Substitutions in a minibinder against RaiA

The target was the bacterial ribosome-associated translation inhibitor RaiA: MQFRYHDLGVDPEKVRHVVEREIRVLERRLSGLPADLPQLDITIEHHQRSDSYTARLLLRVPDRDLVARGAGQNPAQALRDAFSDLYDAIERHLSKLHREDAIRRARQHPGTVKPPVPPEEGS

The starting design was a 67-residue minibinder: GKKIYLVTIEFLGETYTAIATYDEDIDDVIEVEVEDLDPEEVDDLLELATRGLADGPIPGFTSRRIQ

A model of the two together, with the target as the first chain:
């Protein structure tokens, strides 16, 4: 997975630990996708008036972009919030793909695989 | 500085008791110690401990500072 930072309004070393952890989780969640090279763009903005942070994630996988956003009182909190939103979006995307695969297999030969159940709603 | 917590986390229908180290300088949990855990589950538990300690309470999560 390729990672880039944009408009980073914070010291990169202050967020390195949280980003590296979240990327490990993200890579496991994406392991079922046949992606040549997933790209993740990370944007963090400091809002001086409210002294708060927002984070925006753009994940590029085959045939779509997934966008997630988060906010917090510090940059790590904003990142954790944004990655949580991204994981929910990935779960919905994977569930859609699994339903499409189950329909395709059922059309080929009845009785080979049961249709997948819908995923649990996120927390 | 670092704060150490005893946490209880519910994950996949199981309850885990762990020791989590929170680093105030980066606002993140840097270490979770659990007994005899699958390495793949460690990152998920680290994520849940971090969210429970740093971002607000989540269902099935408890914490107590021990250092």
């Amino acid at each position: 997975m390729q990672f880039r930072y944009h408009d980073l309004g914070v010291d990169p070393e202050k967020v390195r630990h949280v980003v590296e952890r979240e990327i490990r989780v993200l890579e496991r969640r994406l392991s079922g996708l046949p992606a040549d090279l997933p790209q993740l763009d990370i944007t963090i903005e400091h809002h001086q008036r409210s002294d708060s942070y927002t984070a925006r994630l753009l994940l590029r996988v085959p045939d779509r972009d997934l966008v997630a956003r988060g906010a917090g009182q510090n940059p790590a909190q904003a990142l954790r919030d944004a990655f949580s939103d991204l994981y929910d979006a990935i779960e919905r995307h994977l569930s859609k793909l699994h339903r499409e695969d189950a329909i395709r297999r059922a059309r080929q030969h009845p009785g080979t695989v049961k249709p997948p159940v819908p995923p649990e709603e996120g927390s | 500085g670092k704060k150490i917590y005893l946490v209880t986390i519910e994950f996949l229908g199981e309850t885990y008791t762990a020791i989590a180290t929170y680093d105030e300088d980066i606002d993140d949990v840097i270490e979770v110690e659990v007994e005899d855990l699958d390495p793949e589950e460690v990152d998920d538990l680290l994520e849940l401990a971090t969210r429970g300690l740093a971002d607000g309470p989540i269902p099935g999560f408890t914490s107590r500072r021990i250092q």

All structures and binding outcomes here were predicted by computation, not measured.

1. The first candidate carried p.Asp55Trp in the binder's helix. The starting design could not be placed reliably on RaiA, so Asp55 had no assignable partners. The candidate ranked lower, and the start remained the incumbent. Its placement was also uncertain, leaving no structural explanation.

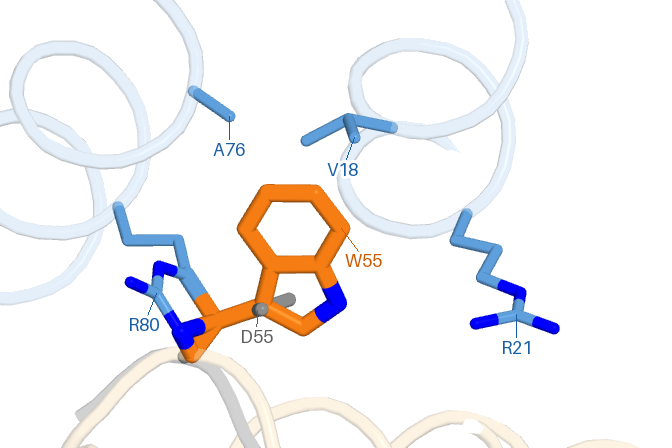
The p.Asp55Trp site, with the old binder overlaid on the new pose: old side chain gray, new one orange, and target Val18, Arg21, Ala76 and Arg80 blue. In every panel, a dashed line is a polar contact in that particular model; only those that persist from model to model count as bonds in the text.

2. Next, p.Asp44Tyr and p.Arg51Tyr replaced two charged helix residues, whose partners were likewise unknown, with aromatics. This was a poorer predicted binder. No trustworthy binding mode emerged, and the effects of the two substitutions could not be separated.

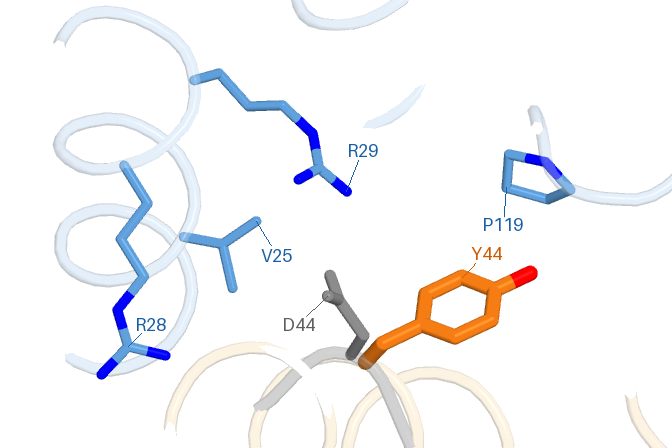
The p.Asp44Tyr site with target Val25, Arg28, Arg29 and Pro119.

3. With p.Asp43Trp, a bulky indole replaced another helix carboxylate that had no defined contacts. The substitution was predicted to weaken binding, but the complex remained too uncertain to show why.

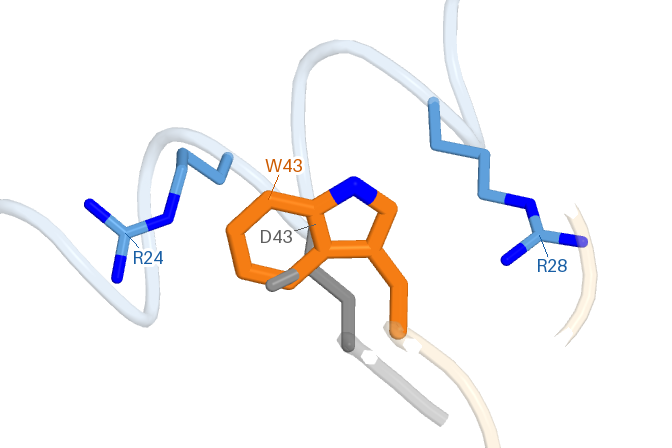
The p.Asp43Trp site with target Arg24 and Arg28, the old binder overlaid on the new pose.

4. In the binder's third strand, p.Asp27Phe exchanged an aspartate of unknown surroundings for a hydrophobic ring. The candidate ranked higher and became the incumbent. It had a credible pose, with Phe27 resting against target Asn74 and making a backbone hydrogen bond to target Arg80. The ring's packing may have helped settle the strand, since a backbone bond needs no particular side chain.

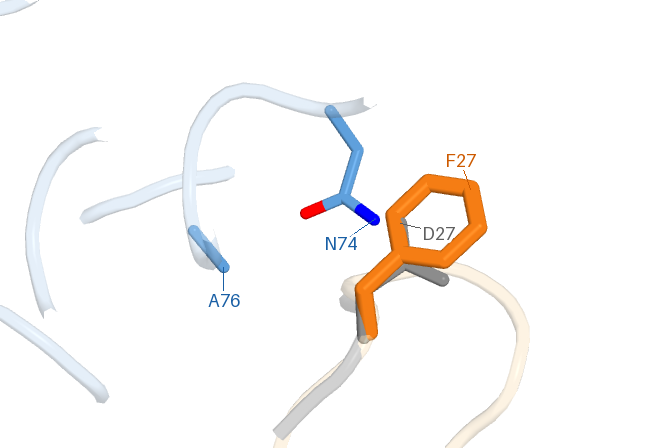
The p.Asp27Phe site with target Asn74 and Ala76.

5. The substitution p.Asp44Glu lengthened a helix residue that formed a salt bridge with target Arg28. The ranking was essentially unchanged, and Asp44 stayed. Glu44 paired with target Arg29 instead, while binder Thr50 lost contact with target Arg21. Swapping one arginine partner for another was probably an even trade.

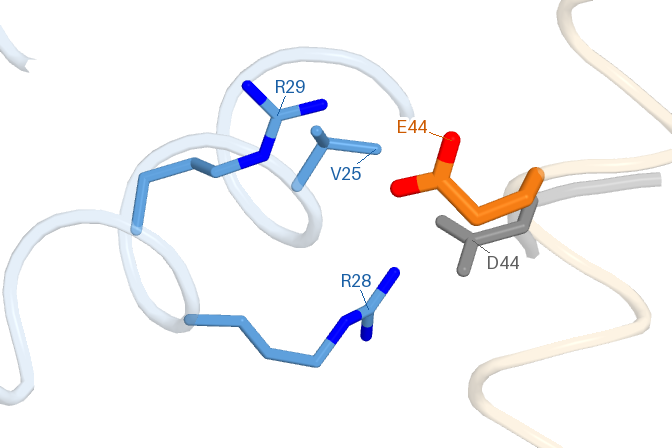
The p.Asp44Glu site with target Val25, Arg28 and Arg29.

6. Further along the helix, p.Thr50Ser removed a methyl group from a residue lying against target Arg21 and Arg80. This candidate was far superior by the score and was carried forward. Ser50 touched only Arg80, while binder Asp43 gained packing against Arg21, and binder Glu47 against Arg80. Binder Asp55 exchanged its hydrogen bond to target Gln77 for packing. The smaller, unbranched side chain plausibly let the helix seat better.

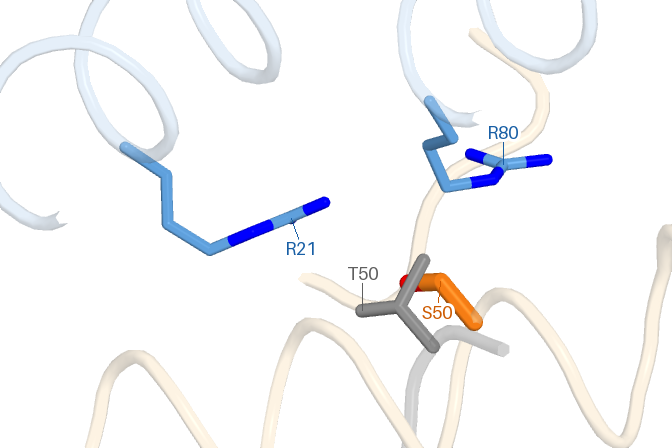
The p.Thr50Ser site with target Arg21 and Arg80.

7. Binder Asp43 lay against target Arg21 and Arg24 and formed salt bridges with Arg24 and Arg28; p.Asp43Glu extended it by a methylene. The candidate ranked far lower. Glu43 kept its interactions with Arg24 but lost Arg21 and Arg28. With the charge unchanged, the likely cause was a carboxylate held too far out to fit among these arginines.

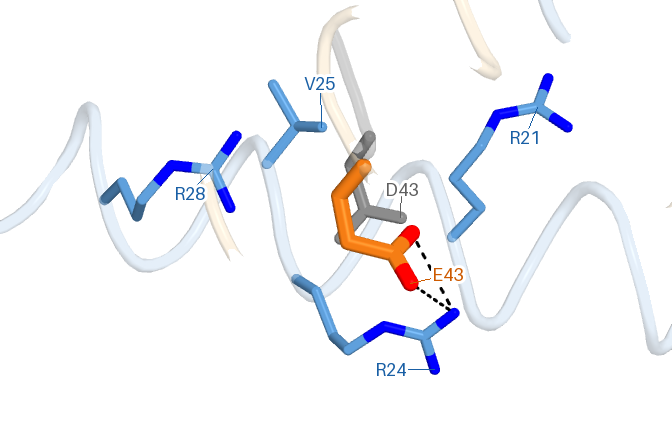
The p.Asp43Glu site with target Arg21, Arg24, Val25 and Arg28.

8. Two helix substitutions came together, p.Leu46Thr and p.Glu47His. Leu46 had leaned on target Arg21, while Glu47 paired with that arginine and touched target Arg80, but sat near the like charge of target Glu22. The result was a better predicted binder and the new incumbent. Thr46 still met Arg21, and His47 hydrogen-bonded to Glu22 while nestling against target Glu22, Arg80 and Ser84. Binder Glu40 gained a backbone hydrogen bond to target Arg28, and binder Asp44 a contact with target Val25. Relief of charge repulsion was a reasonable explanation, though neither substitution was tested alone.

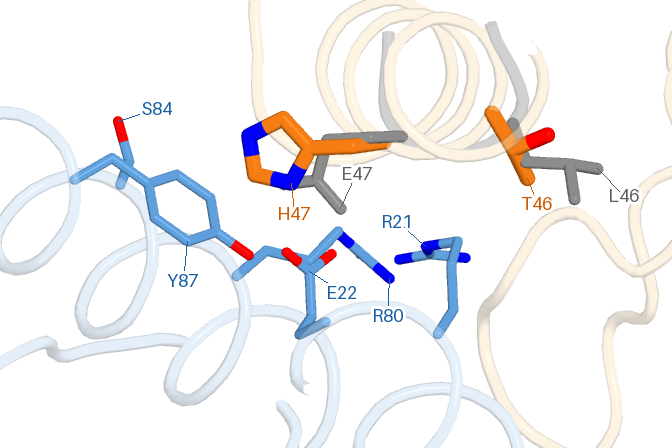
The p.Glu47His and p.Leu46Thr sites with target Arg21, Glu22, Arg80, Ser84 and Tyr87.

9. The helix substitution p.Arg51His shortened a residue that lay along target Arg80 and Ser84, hydrogen-bonded to that serine and formed a salt bridge with target Asp81. It was predicted to weaken binding. His51 only grazed Arg80 and Ser84, and binder His47 took over the hydrogen bond. Histidine probably lacked the reach and dependable positive charge to engage Asp81.

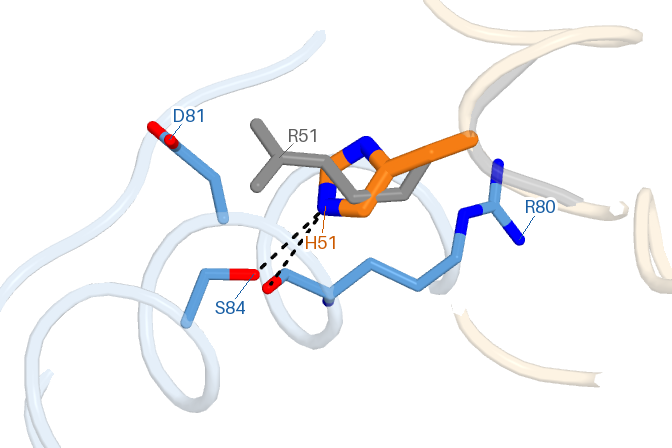
The p.Arg51His site with target Arg80, Asp81 and Ser84.

10. On the third strand, p.Ile30Val trimmed a side chain resting on target His17. The candidate ranked about level with the incumbent, which was retained. Val30 preserved the contact, and binder Asp25 gained a backbone hydrogen bond to target Lys14. Isoleucine's extra carbon apparently mattered little.

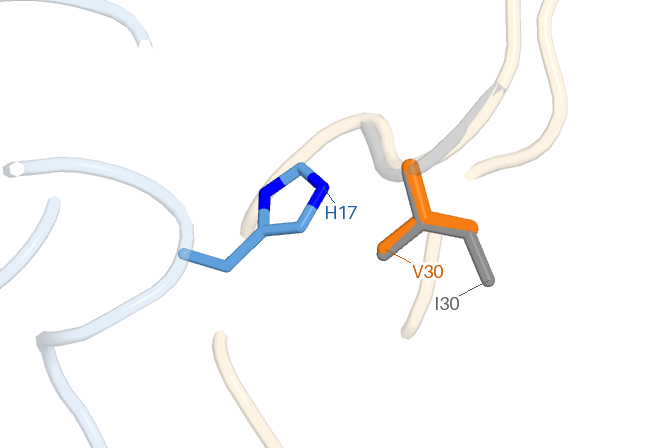
The p.Ile30Val site with target His17.

11. With p.Ser50Thr, the methyl group returned to the helix position facing target Arg80. This candidate was inferior by the score. Thr50 still touched Arg80, so the contacts did not explain the difference, but the direction agreed with candidate 6 and suggested that a branched side chain fitted less well here.

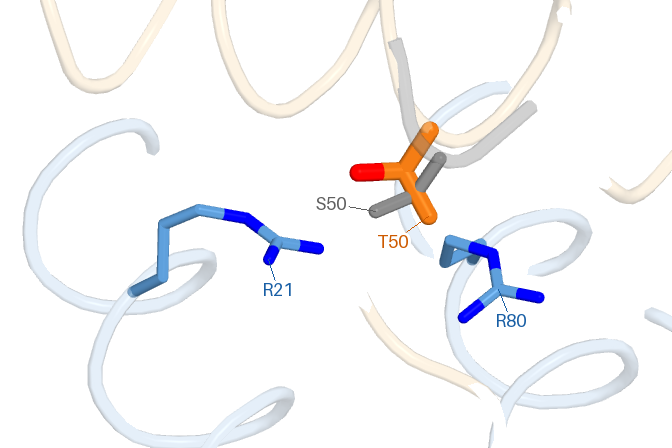
The p.Ser50Thr site with target Arg21 and Arg80.

12. This candidate combined p.Phe27Asp and p.Asp44Trp. Phe27 had met target Asn74 and made a backbone hydrogen bond to target Arg80; Asp44 had touched target Val25 and paired with target Arg28 and Arg29. Predicted binding hardly moved, and neither substitution was kept. Asp27 made the same contacts as the ring. Trp44 gave up the salt bridges and spread over target Val25, Arg29 and Tyr87, while binder His47 lost Arg80. Either both substitutions were tolerated or their effects cancelled; in this background, a defined pose did not require Phe27.

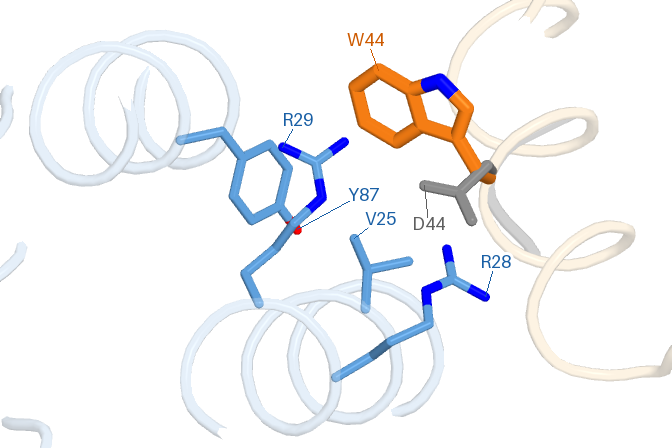
The p.Asp44Trp site with target Val25, Arg28, Arg29 and Tyr87.

13. In the helix, p.Thr46Glu put an acid where threonine touched target Arg21. The ranking stayed about the same, so Thr46 remained. Glu46 kept the packing and added a salt bridge to Arg21, and binder Val29 gained a backbone hydrogen bond to it. That arginine already paired with binder Asp28, so another carboxylate perhaps only repaid its own desolvation.

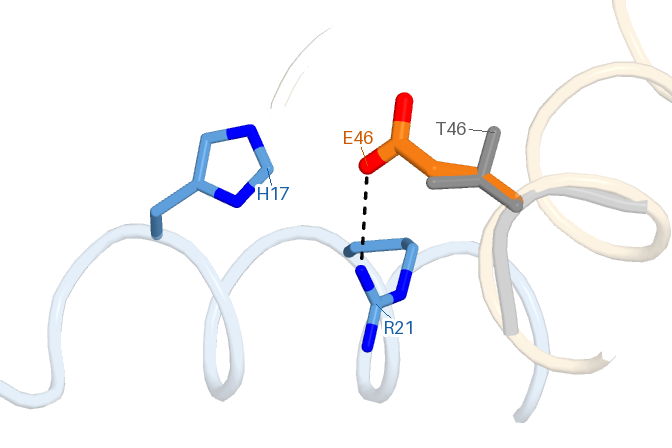
The p.Thr46Glu site with target His17 and Arg21.

14. Binder Asp28, on the third strand, formed salt bridges with target Arg21 and Arg80, hydrogen-bonded to target His17 and touched target Val18; p.Asp28Leu made it nonpolar. The candidate was a far poorer predicted binder and could no longer be placed with confidence. Leucine resembles aspartate in shape, which pointed to the carboxylate as an anchor between the arginines.

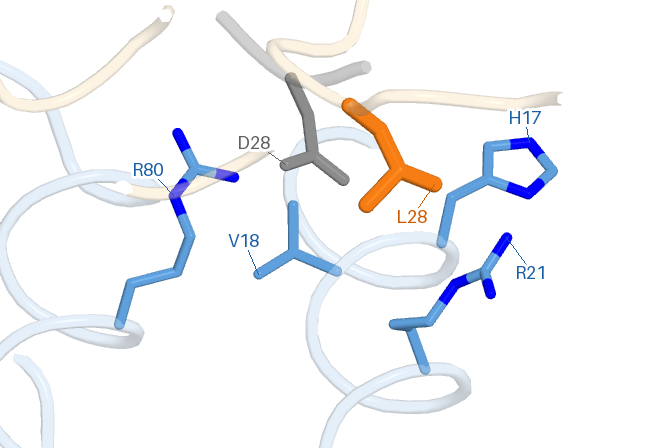
The p.Asp28Leu site with target His17, Val18, Arg21 and Arg80.

15. The helix next carried p.Glu40Asp and p.Thr46Phe. Glu40 had engaged target Arg28 through packing and a backbone hydrogen bond, and Thr46 had rested on target Arg21. The pair ranked lower. Asp40 scarcely reached Arg28, while Phe46 still met Arg21. Binder Asp43 gained a salt bridge to Arg28, but binder Ile30 lost target His17. The shorter acid, the bulkier ring or both could have been responsible.

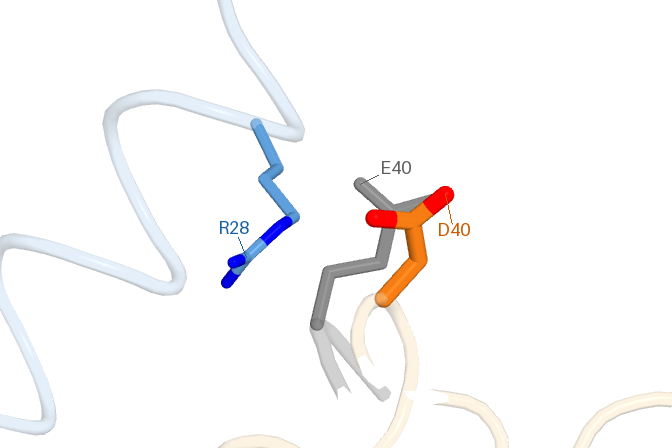
The p.Glu40Asp site with target Arg28.

16. On its own, p.Arg51Tyr replaced the helix arginine that engaged target Arg80, Asp81 and Ser84. By the score, it was inferior to the incumbent. Tyr51 merely brushed Arg80 and Asp81, and the hydrogen bond to Ser84 again passed to binder His47. A neutral ring, even with a hydroxyl, seemed unable to make up for the salt bridge.

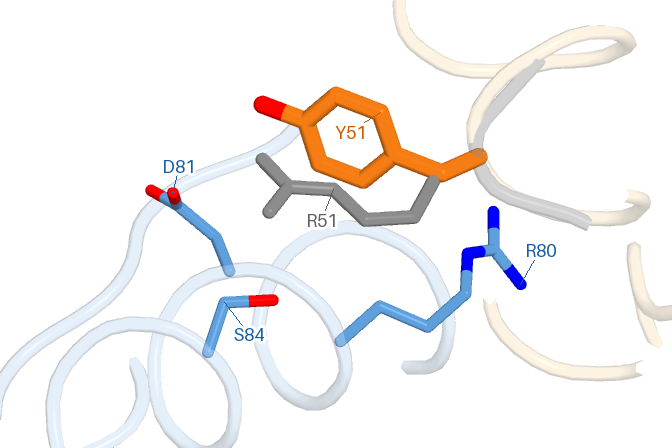
The p.Arg51Tyr site with target Arg80, Asp81 and Ser84.

17. The substitutions p.His47Arg and p.Arg51Phe altered neighbouring helical turns, where His47 hydrogen-bonded to target Glu22 and Arg51 paired with target Asp81. Together they were predicted to weaken binding. Arg47 formed a salt bridge with Glu22 and lay against target Glu22, Ser84 and Tyr87. Phe51 touched only target Arg80, and binder Asp44 lost target Val25. Losing Arg51 was a plausible cause, given candidates 9 and 16, but the effect of Arg47 itself remained unknown.

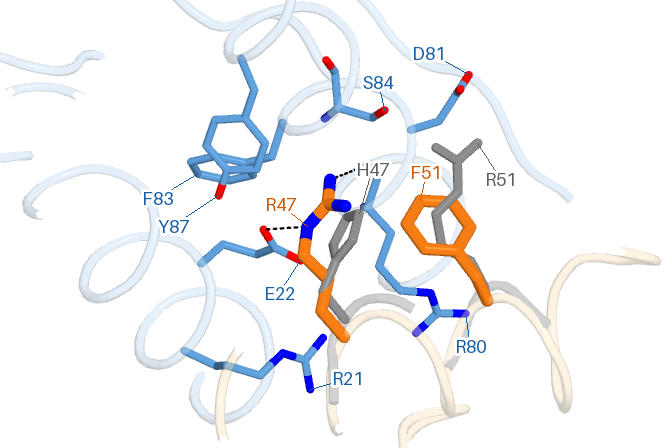
The p.His47Arg and p.Arg51Phe sites with target Arg21, Glu22, Arg80, Asp81, Phe83, Ser84 and Tyr87.

18. Here p.Asp28Ser changed the strand residue bridging target Arg21 and Arg80, and p.Ser50Thr the helix residue beside Arg80. The candidate ranked far lower, with no reliable pose. Thr50 alone had cost less and preserved the pose, so removal of the Asp28 carboxylate probably accounted for much of the drop.

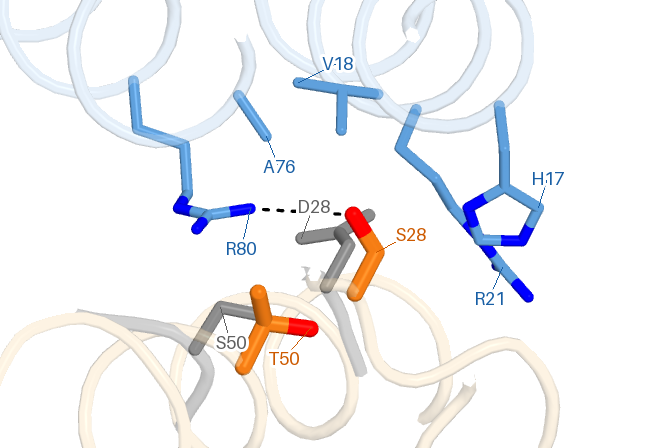
The p.Asp28Ser and p.Ser50Thr sites with target His17, Val18, Arg21, Ala76 and Arg80.

19. With p.Asp55Leu, a hydrophobic side chain replaced the helix aspartate that touched target Gln77 and formed a salt bridge with target Arg80. Binding was predicted to weaken greatly. Leu55 made only glancing contact with Gln77, and binder Arg51 lost its packing against Arg80 and its hydrogen bond to target Ser84. The salt bridge had likely held this stretch of helix against RaiA.

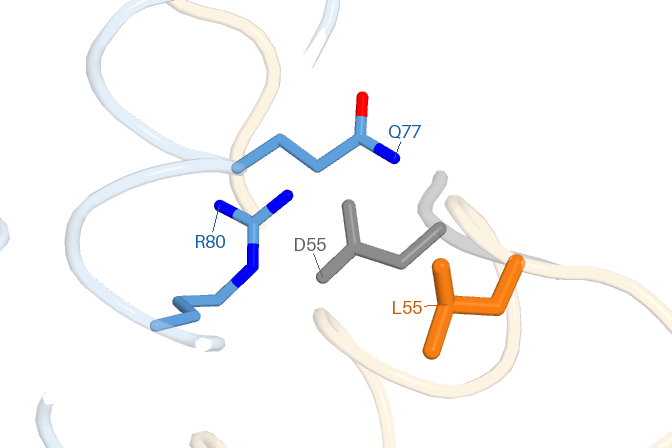
The p.Asp55Leu site with target Gln77 and Arg80.

The best design overall was candidate 8, carrying p.Asp27Phe, p.Leu46Thr, p.Glu47His and p.Thr50Ser. It ranked far higher than the start and had a confidently predicted interface.

Its sequence was: GKKIYLVTIEFLGETYTAIATYDEDIFDVIEVEVEDLDPEEVDDLTHLASRGLADGPIPGFTSRRIQ

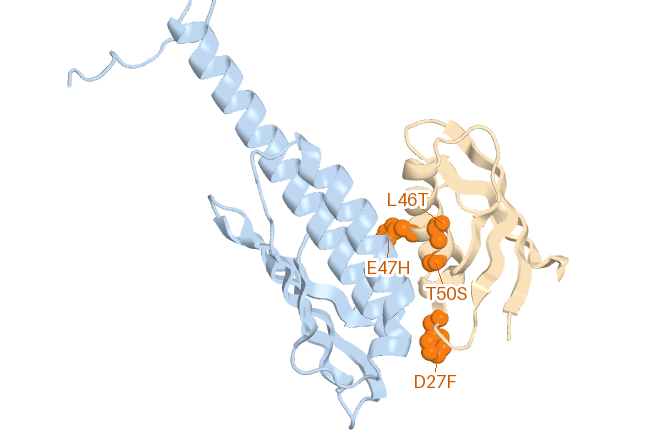
The whole final complex, with the target pale blue, the binder pale orange and side chains that differ from the start as orange spheres.

Against this arginine-rich helical face of RaiA, the predictions favored precisely placed acids on the binder: Asp28 between target Arg21 and Arg80, Asp43 beside target Arg24, and Asp55 paired with Arg80. They also favored a small serine at binder position 50 and a long, positive arginine at 51, reaching target Asp81. Binder His47, facing target Glu22, was favored together with Thr46. Binder Phe27 helped in the starting background, though its later reversal alongside Trp44 made little difference.

There was latitude at binder position 30 for valine, and at 44 and 46 for glutamate. The predictions argued against removing the charge at binder positions 28 or 55, enlarging Asp43 even to glutamate, putting threonine at 50, or replacing Arg51 with an aromatic ring.